The target is an AAA family ATPase from Gammaproteobacteria.

Target sequence: MILAQEYEEVIDAIKKHLYPRRKYLIAIDGYPGTGKSSLSRFLAFKLEMPAIETDLLRVLEEEQPSYRLGELRNLIQSRHDQNRPVIVEGIFTLDTLDKIGLVPDYLIYVDNSEANCGYSLRHSMPEYLEKYKPHVLASYVCNTDFIKM

Starting binder sequence: GLLFKKKRKEAANIVDPKERLKLLVEFANENYGGGDNTEEELEDIEDIKEIIKHVYRAADEEEKKEIIEMLKEQYEKAKGKVKEVIEEALEEIQ

Computed backbone of the complex, before any changes:
């Protein structure tokens, strides 16, 4: 994996929030295909903490993304019970976390000028963005235009 | 606007949620309090309101108290739309 300066800048910003290690919820949000998973894996490696990719928790029988919320809650809680941080990455993270009563302590929004949500998400993505405004609420906006989509 | 985006980047490095919000609210008081706000300035002011609510919700109980105290202090200094937004935020988080 080729390291990008944009990813190193995210590390520099978030490190200040992790000294000392503590119960902390980092969310990574953005359109599909913007490099969220790459960023998530980079942060997990550099910050020595696990990242939960919500795509792995999707309920497969549904047309619109929905998630196994109980399993997500348990994964997050197992870290936080030990006063340790965790990353959650996905396309609807504020909505998903809201449904289990959680608010991220630090929100990273991954922005790419060529991003689009495709036909299947043409209604749910705009509704999500309008309701939760992750691009407004982000603690850090990570631009990934260096990644061709 | 551009200056607000730069202030947001500065805020990203501030760990204490009360100080993080204070940076943004003080910026608005100093730069947007004069009246006759542009559409871009009004958008920034509304963004600050949403950021206040988000940060407050994420804060622990002691941090919540500090945020409220800071917002009340800024409210007393605030004018125009900025004052209205601080008041609305205080009403919505309490």
């Amino acid at each position: 994996m080729i390291l990008a300066q944009e990813y190193e800048e995210v590390i520099d910003a978030i490190k200040k929030h992790l000294y000392p290690r503590r119960k902390y919820l980092i969310a990574i949000d953005g359109y599909p295909g913007t490099g969220k998973s790459s960023l998530s894996r980079f942060l997990a490696f550099k910050l020595e903490m696990p990242a939960i990719e919500t795509d792995l928790l999707r309920v497969l029988e549904e047309e619109q993304p929905s998630y196994r919320l109980g399993e997500l809650r348990n994964l997050i809680q197992s870290r936080h019970d030990q006063n340790r941080p965790v990353i959650v990455e996905g396309i609807f993270t504020l909505d998903t976390l809201d449904k289990i009563g959680l608010v991220p302590d630090y929100l990273i929004y991954v922005d790419n000028s060529e991003a689009n949500c495709g036909y299947s998400l043409r209604h749910s993505m705009p509704e999500y963005l309008e309701k939760y405004k992750p691009h407004v609420l982000a603690s850090y906006v990570c631009n990934t235009d260096f990644i061709k989509m | 606007g551009l200056l607000f985006k730069k202030k947001r980047k500065e805020a990203a490095n501030i760990v204490d949620p009360k100080e993080r919000l204070k940076l943004l609210v003080e910026f608005a008081n100093e730069n947007y309090g004069g009246g006759d706000n542009t559409e871009e300035e009004l958008e920034d002011i509304e963004d600050i309101k949403e950021i206040i609510k988000h940060v407050y919700r994420a804060a622990d109980e002691e941090e919540k108290k500090e945020i409220i105290e800071m917002l009340k202090e800024q409210y007393e200094k605030a004018k125009g739309k900025v004052k209205e937004v601080i008041e609305e935020a205080l009403e919505e988080i309490q």

Every structure and binding effect described here is computed, and none is measured.

## Trial 1: position 12

What does A12G do in the binder's first helix? It ranks better than the starting design and becomes the incumbent. Glycine keeps alanine's backbone hydrogen bond to target H17. Binder I51 gains contact with target V136, while binder R8 loses its hydrogen bond to the backbone of target A138. These shifts do not clearly explain the gain.

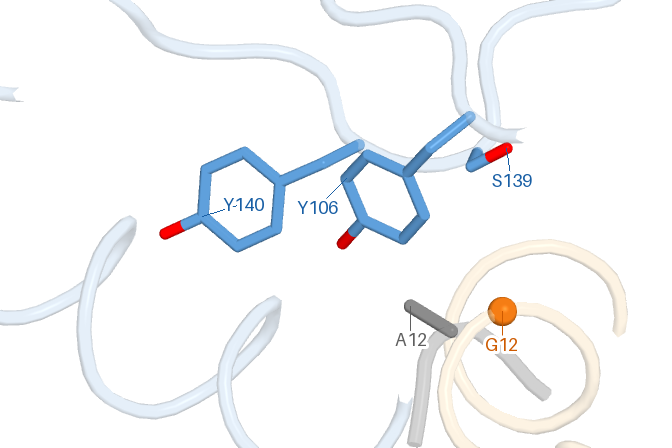
A12G near target Y106, S139 and Y140, with the old side chain gray, the new one orange and target residues blue. In every panel, a dashed line is a polar contact in that particular model; the discussion ignores those that don't recur across predictions.

## Trial 2: position 50

How does E50L fare in the third helix? It is predicted to bind more tightly and is kept. Glutamate only grazes target L137, whereas leucine rests against both L137 and K133. A nonpolar side chain probably suits the target's leucine and the hydrocarbon stem of its lysine.

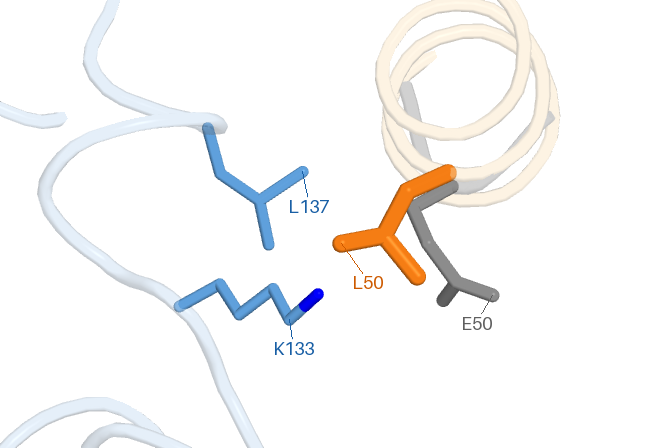
E50L beside target K133 and L137.

## Trial 3: positions 8 and 15

What if R8K in the first helix comes with V15P in the following loop? The pair ranks better, and both are carried forward. Lysine preserves arginine's hydrogen bond to the backbone of target V136, and proline, like valine, lies against target K16 and H17. Binder L50 loses contact with target L137. Proline may stiffen the loop, but the contacts reveal no cause, and neither mutation can take sole credit.

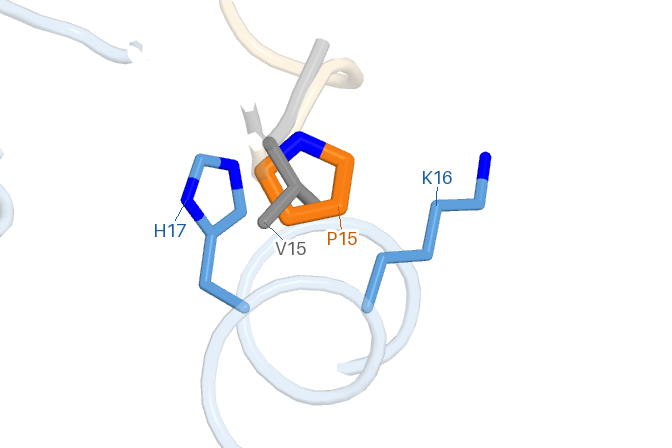
V15P beside target K16 and H17.

## Trial 4: position 58

Is there room for A58V in the third helix? The modelled interaction gets weaker, so alanine stays. Either residue touches target V103. Binder N13 and L50 gain contact with target A13 and V136, respectively, but binder H54 loses target P104. The branched valine may nudge the helix out of its seat.

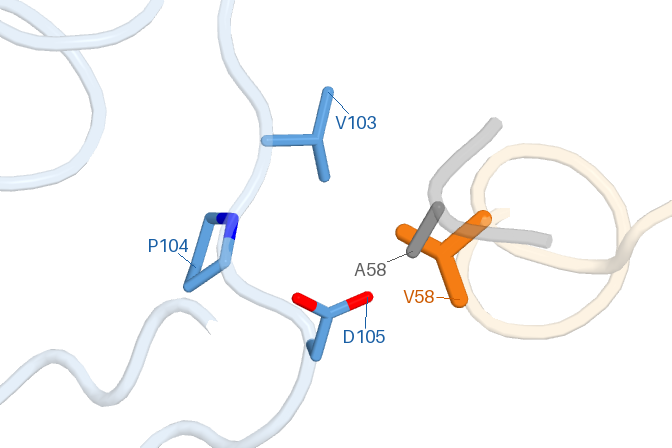
A58V near target V103, P104 and D105.

## Trial 5: positions 12 and 54

What comes of reversing the first mutation with G12A while making H54F in the third helix? Together they are expected to enhance affinity, and this design becomes the incumbent. Phenylalanine retains histidine's contacts with target V103, P104 and L137 and also reaches L94, a nonpolar cluster that plausibly favors a hydrophobic ring.

Binder A12 rests on target Y140, and its backbone hydrogen bond moves from target H17 to Y106. Binder N13 gains one to the backbone of target V10. With both regions changing, the credit cannot be divided.

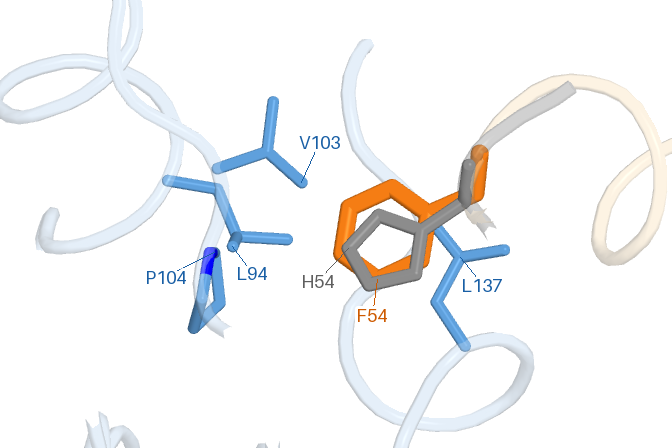
H54F among target L94, V103, P104 and L137.

## Trial 6: positions 9 and 54

Does the binder accept K9Q in the first helix alongside F54Y? It is predicted to bind far more weakly, and both are dropped. Glutamine gives up lysine's salt bridge to target E6. Tyrosine loses target L94, perhaps because its hydroxyl suits the nonpolar cluster poorly. The hydrogen bonds from binder A12 and N13 to target Y106 and V10 also disappear. Either mutation could be responsible.

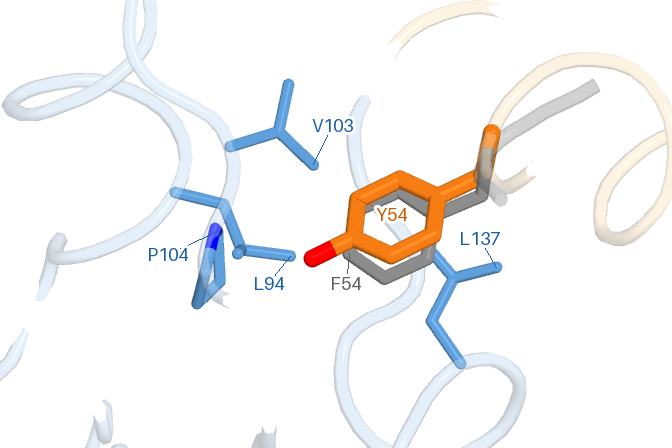
F54Y with target L94, V103, P104 and L137.

## Trial 7: position 51

What about I51R, in the third helix? It ranks far worse and is discarded. Isoleucine only brushes target V136 and L137, yet with arginine the binder cannot be placed reliably. A long, charged side chain may fit badly beside these nonpolar residues, or disturb the binder's own packing.

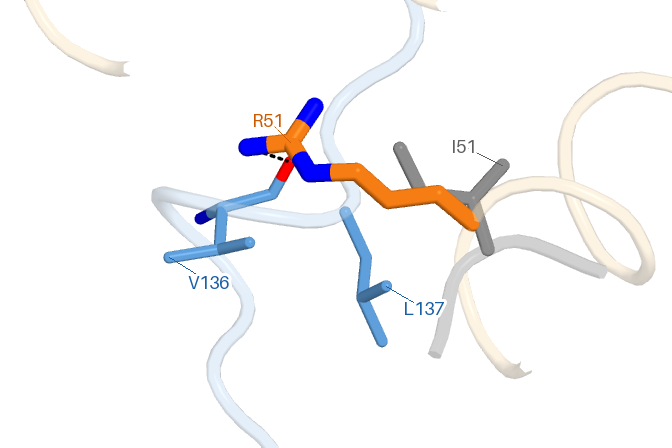
I51R near target V136 and L137.

## Trial 8: position 20

How does the second helix respond to R20L? The mutation is expected to reduce affinity, so arginine remains. R20 hydrogen-bonds to target S139 and the backbone of D105, and lies against Y106 and S139. Leucine's side chain cannot form such bonds, and the binder docks differently, with L20 on target K133 and V136. Arginine probably helps fix the orientation.

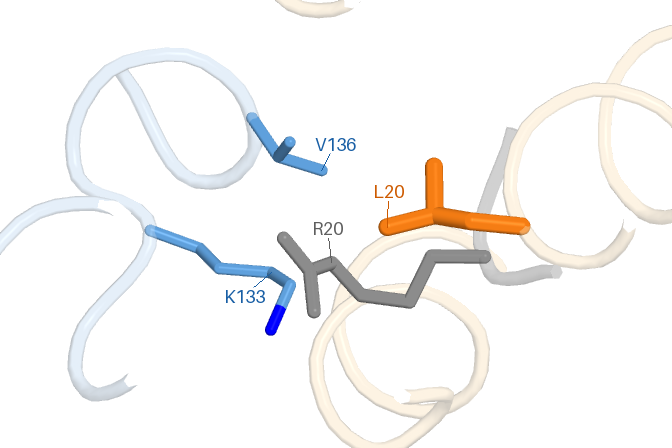
R20L with target K133 and V136, the old binder laid onto the new pose.

## Trial 9: position 47

What follows from D47A in the third helix? The modelled interaction becomes much weaker, and aspartate is retained. D47 sits against target V136, which the shorter alanine hardly reaches. That small loss does not readily explain so large an effect.

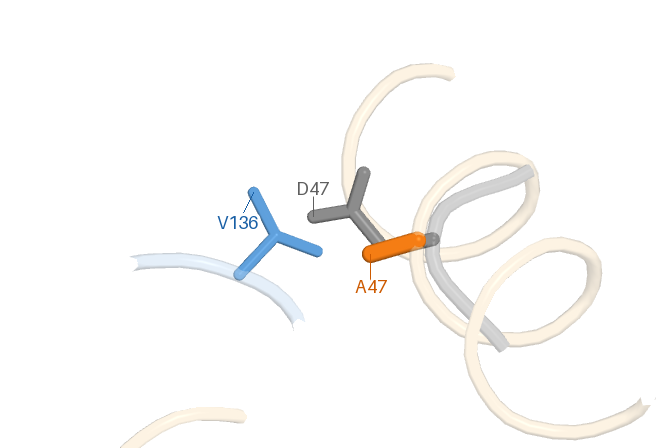
D47A beside target V136.

## Trial 10: positions 54 and 58

Can F54N be combined with A58L? The combination is predicted to be severely damaging and is set aside. No dependable complex emerges. Small, polar asparagine presumably cannot cover the target's L94 cluster as phenylalanine does, and leucine may crowd target V103, echoing A58V.

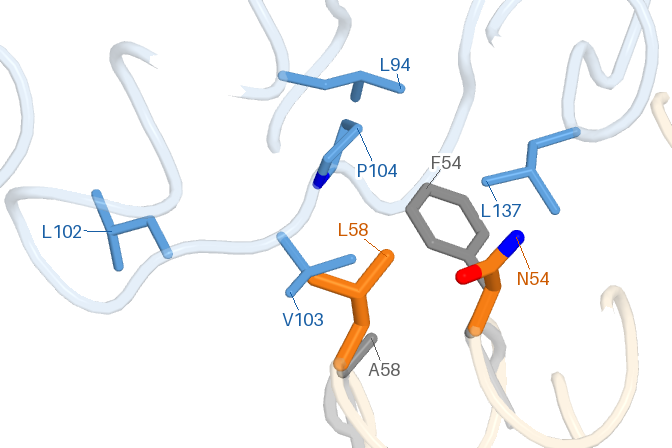
F54N and A58L laid onto the earlier design's pose, near target L94, V103, P104 and L137.

## Trial 11: positions 14 and 15

Where do the loop mutations I14W and P15L lead? The variant ranks far below the incumbent, which stands. In the incumbent, binder I14 skims target Y106, while P15 nestles against target A13, I14 and H17 and makes a backbone hydrogen bond to Y24. The variant's placement is uncertain. Added bulk or the loss of proline's rigidity could be the cause.

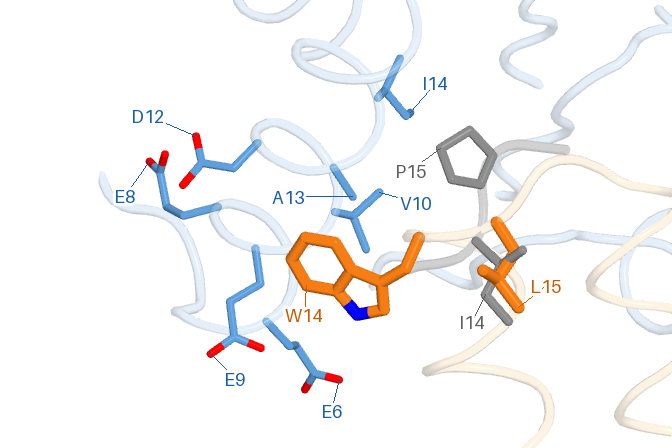
P15L and I14W laid onto the earlier design's pose, near target V10, A13 and I14.

## Trial 12: positions 9 and 50

What happens when K9Y joins L50I? Predicted binding is far weaker, and neither is adopted. The model finds no convincing arrangement. Tyrosine lacks the charge to pair with target E6, and isoleucine, branching nearer the backbone, may meet target K133 differently from leucine. Their effects cannot be separated.

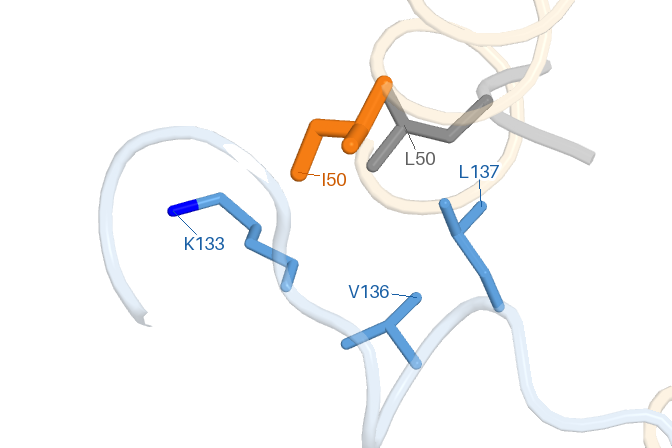
L50I near target K133, V136 and L137.

## Trial 13: positions 16 and 57

How do D16N in the loop and R57Y in the third helix perform? They are expected to reduce affinity sharply and are left behind. Binder D16 has only a glancing contact with target H17, and asparagine has no stable one. Binder R57 forms a salt bridge with target D98 and leans on V103, while tyrosine scarcely meets V103. The binder shifts, losing contact with target Y140, V10 and A13. The broken charge pair is a likely contributor, though D16N may matter too.

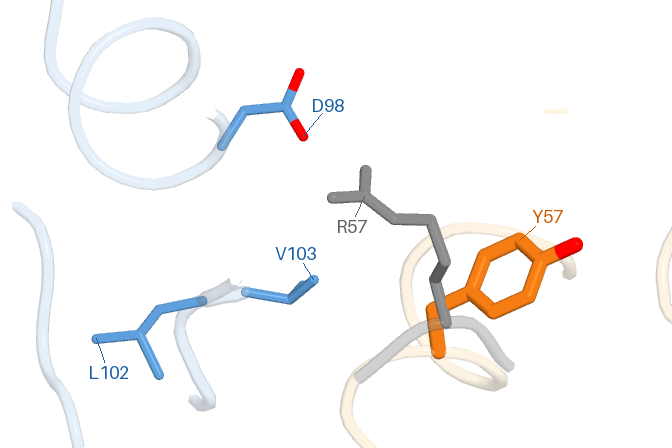
R57Y near target D98, L102 and V103.

## Trial 14: positions 54 and 57

And if R57Y is paired with F54I? This variant also ranks far worse, leaving the incumbent in place. Its position on the target is unresolved. Arginine's charge is again missing opposite target D98, and isoleucine, though hydrophobic, may lack the ring's reach toward target L94.

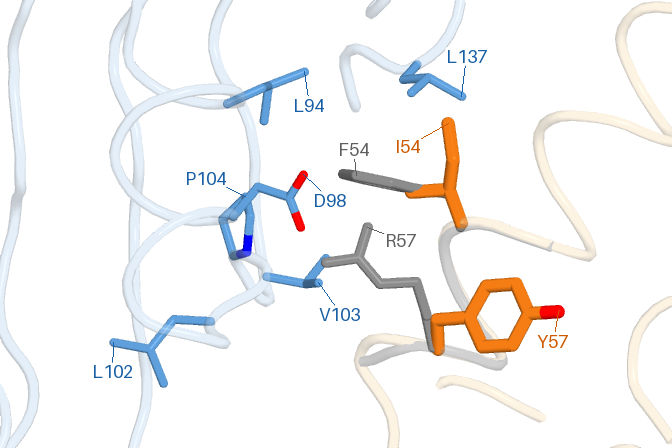
F54I and R57Y laid onto the earlier design's pose, near target L94, D98, V103 and L137.

## Trial 15: positions 50 and 58

What is the effect of L50A with A58E? They are predicted to be highly damaging, and both are rejected. No trustworthy binding mode appears. Alanine removes most of the side chain that meets target K133, while glutamate brings bulk and charge to the spot facing nonpolar target V103. Either could contribute.

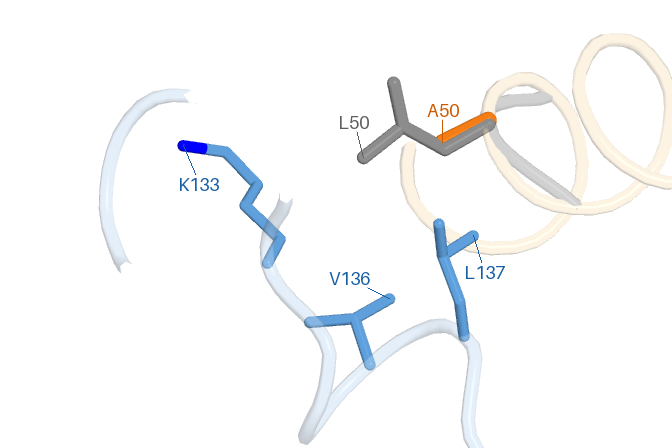
L50A laid onto the earlier design's pose, near target K133, V136 and L137.

## Trial 16: position 50

Does an aromatic ring, L50Y, suit this site? It ranks worse, so leucine stays. Both side chains lie against target K133, so the contacts leave the difference unexplained. Tyrosine may add bulk without improving the fit.

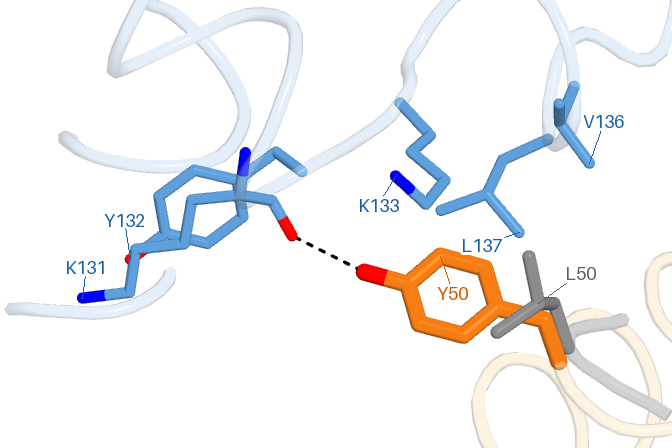
L50Y near target K133, V136 and L137.

## Trial 17: positions 13 and 54

How does N13S in the first helix combine with F54M? The modelled interaction weakens greatly, and the incumbent holds. Serine loses asparagine's hydrogen bond to the backbone of target V10. Methionine keeps target V103 and L137 but misses L94 and P104. Binder A12 also leaves target Y140, and binder P15 leaves target A13 and I14. A flexible chain may cover the cluster less well than a ring, but the serine could share the blame.

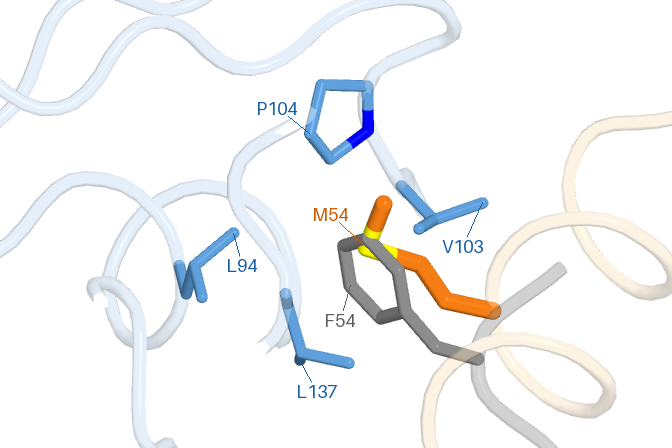
F54M with target L94, V103, P104 and L137.

## Trial 18: position 20

What does the polar substitution R20Q bring? It is predicted to bind much more weakly and is not kept. Glutamine holds no lasting target contact, whereas arginine engages D105, Y106 and S139. The binder shifts, and its A12 and N13 lose their links to target Y106, Y140 and V10. Taken with R20L, this suggests that the site needs arginine's reach and charged, hydrogen-bonding tip.

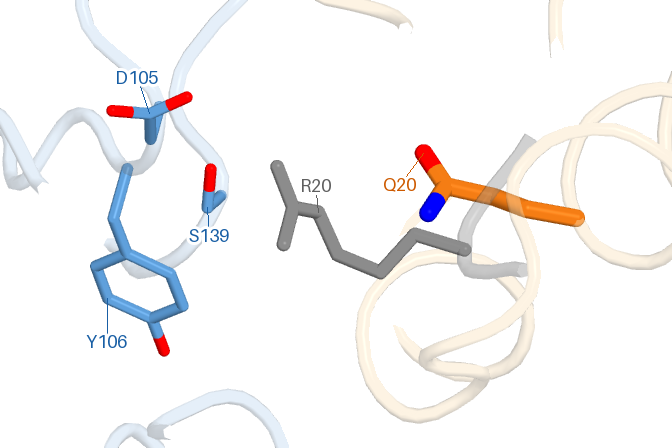
R20Q near target D105, Y106 and S139.

## What the target asks of a binder

The best design comes from trial 5 and ranks far better than the start, with a confidently predicted interface. It carries R8K, V15P, E50L and H54F, with alanine restored at position 12.

Final binder sequence: GLLFKKKKKEAANIPDPKERLKLLVEFANENYGGGDNTEEELEDIEDIKLIIKFVYRAADEEEKKEIIEMLKEQYEKAKGKVKEVIEEALEEIQ

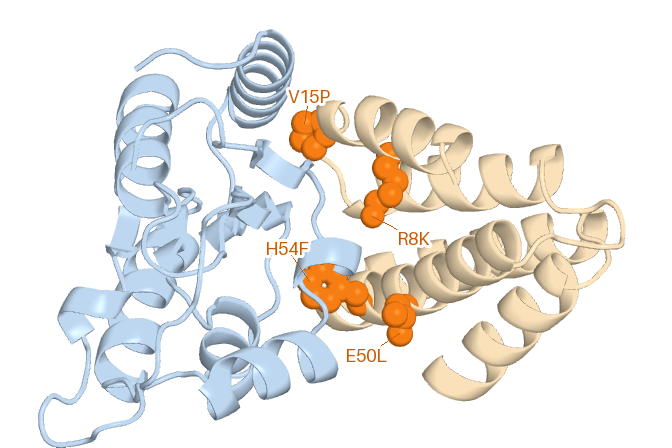
The final complex, with the target pale blue, the binder pale orange and side chains that differ from the start as orange spheres.

Along the binder's third helix, the predictions favor a hydrophobic ring, F54, against target L94, V103, P104 and L137, although position 54 never changes alone. Single mutations support leucine at 50 beside target K133, aspartate at 47 beside V136, and a small alanine at 58 facing V103.

Among polar contacts, the clearest preference is for binder R20, bonded to target D105 and S139. Paired mutations also point to keeping the salt bridges from binder K9 and R57 to target E6 and D98. Binder K8, A12 and N13 add hydrogen bonds to target V136, Y106 and V10, respectively, and P15 fits against the target's A13, I14 and H17.

The predictions argue against arginine at binder position 51, extra bulk at 50 or 58, trimming D47, and neutral replacements for R20. More tentatively, they discourage enlarging loop residues 14 and 15, removing either salt bridge, or putting a polar or nonaromatic side chain at 54.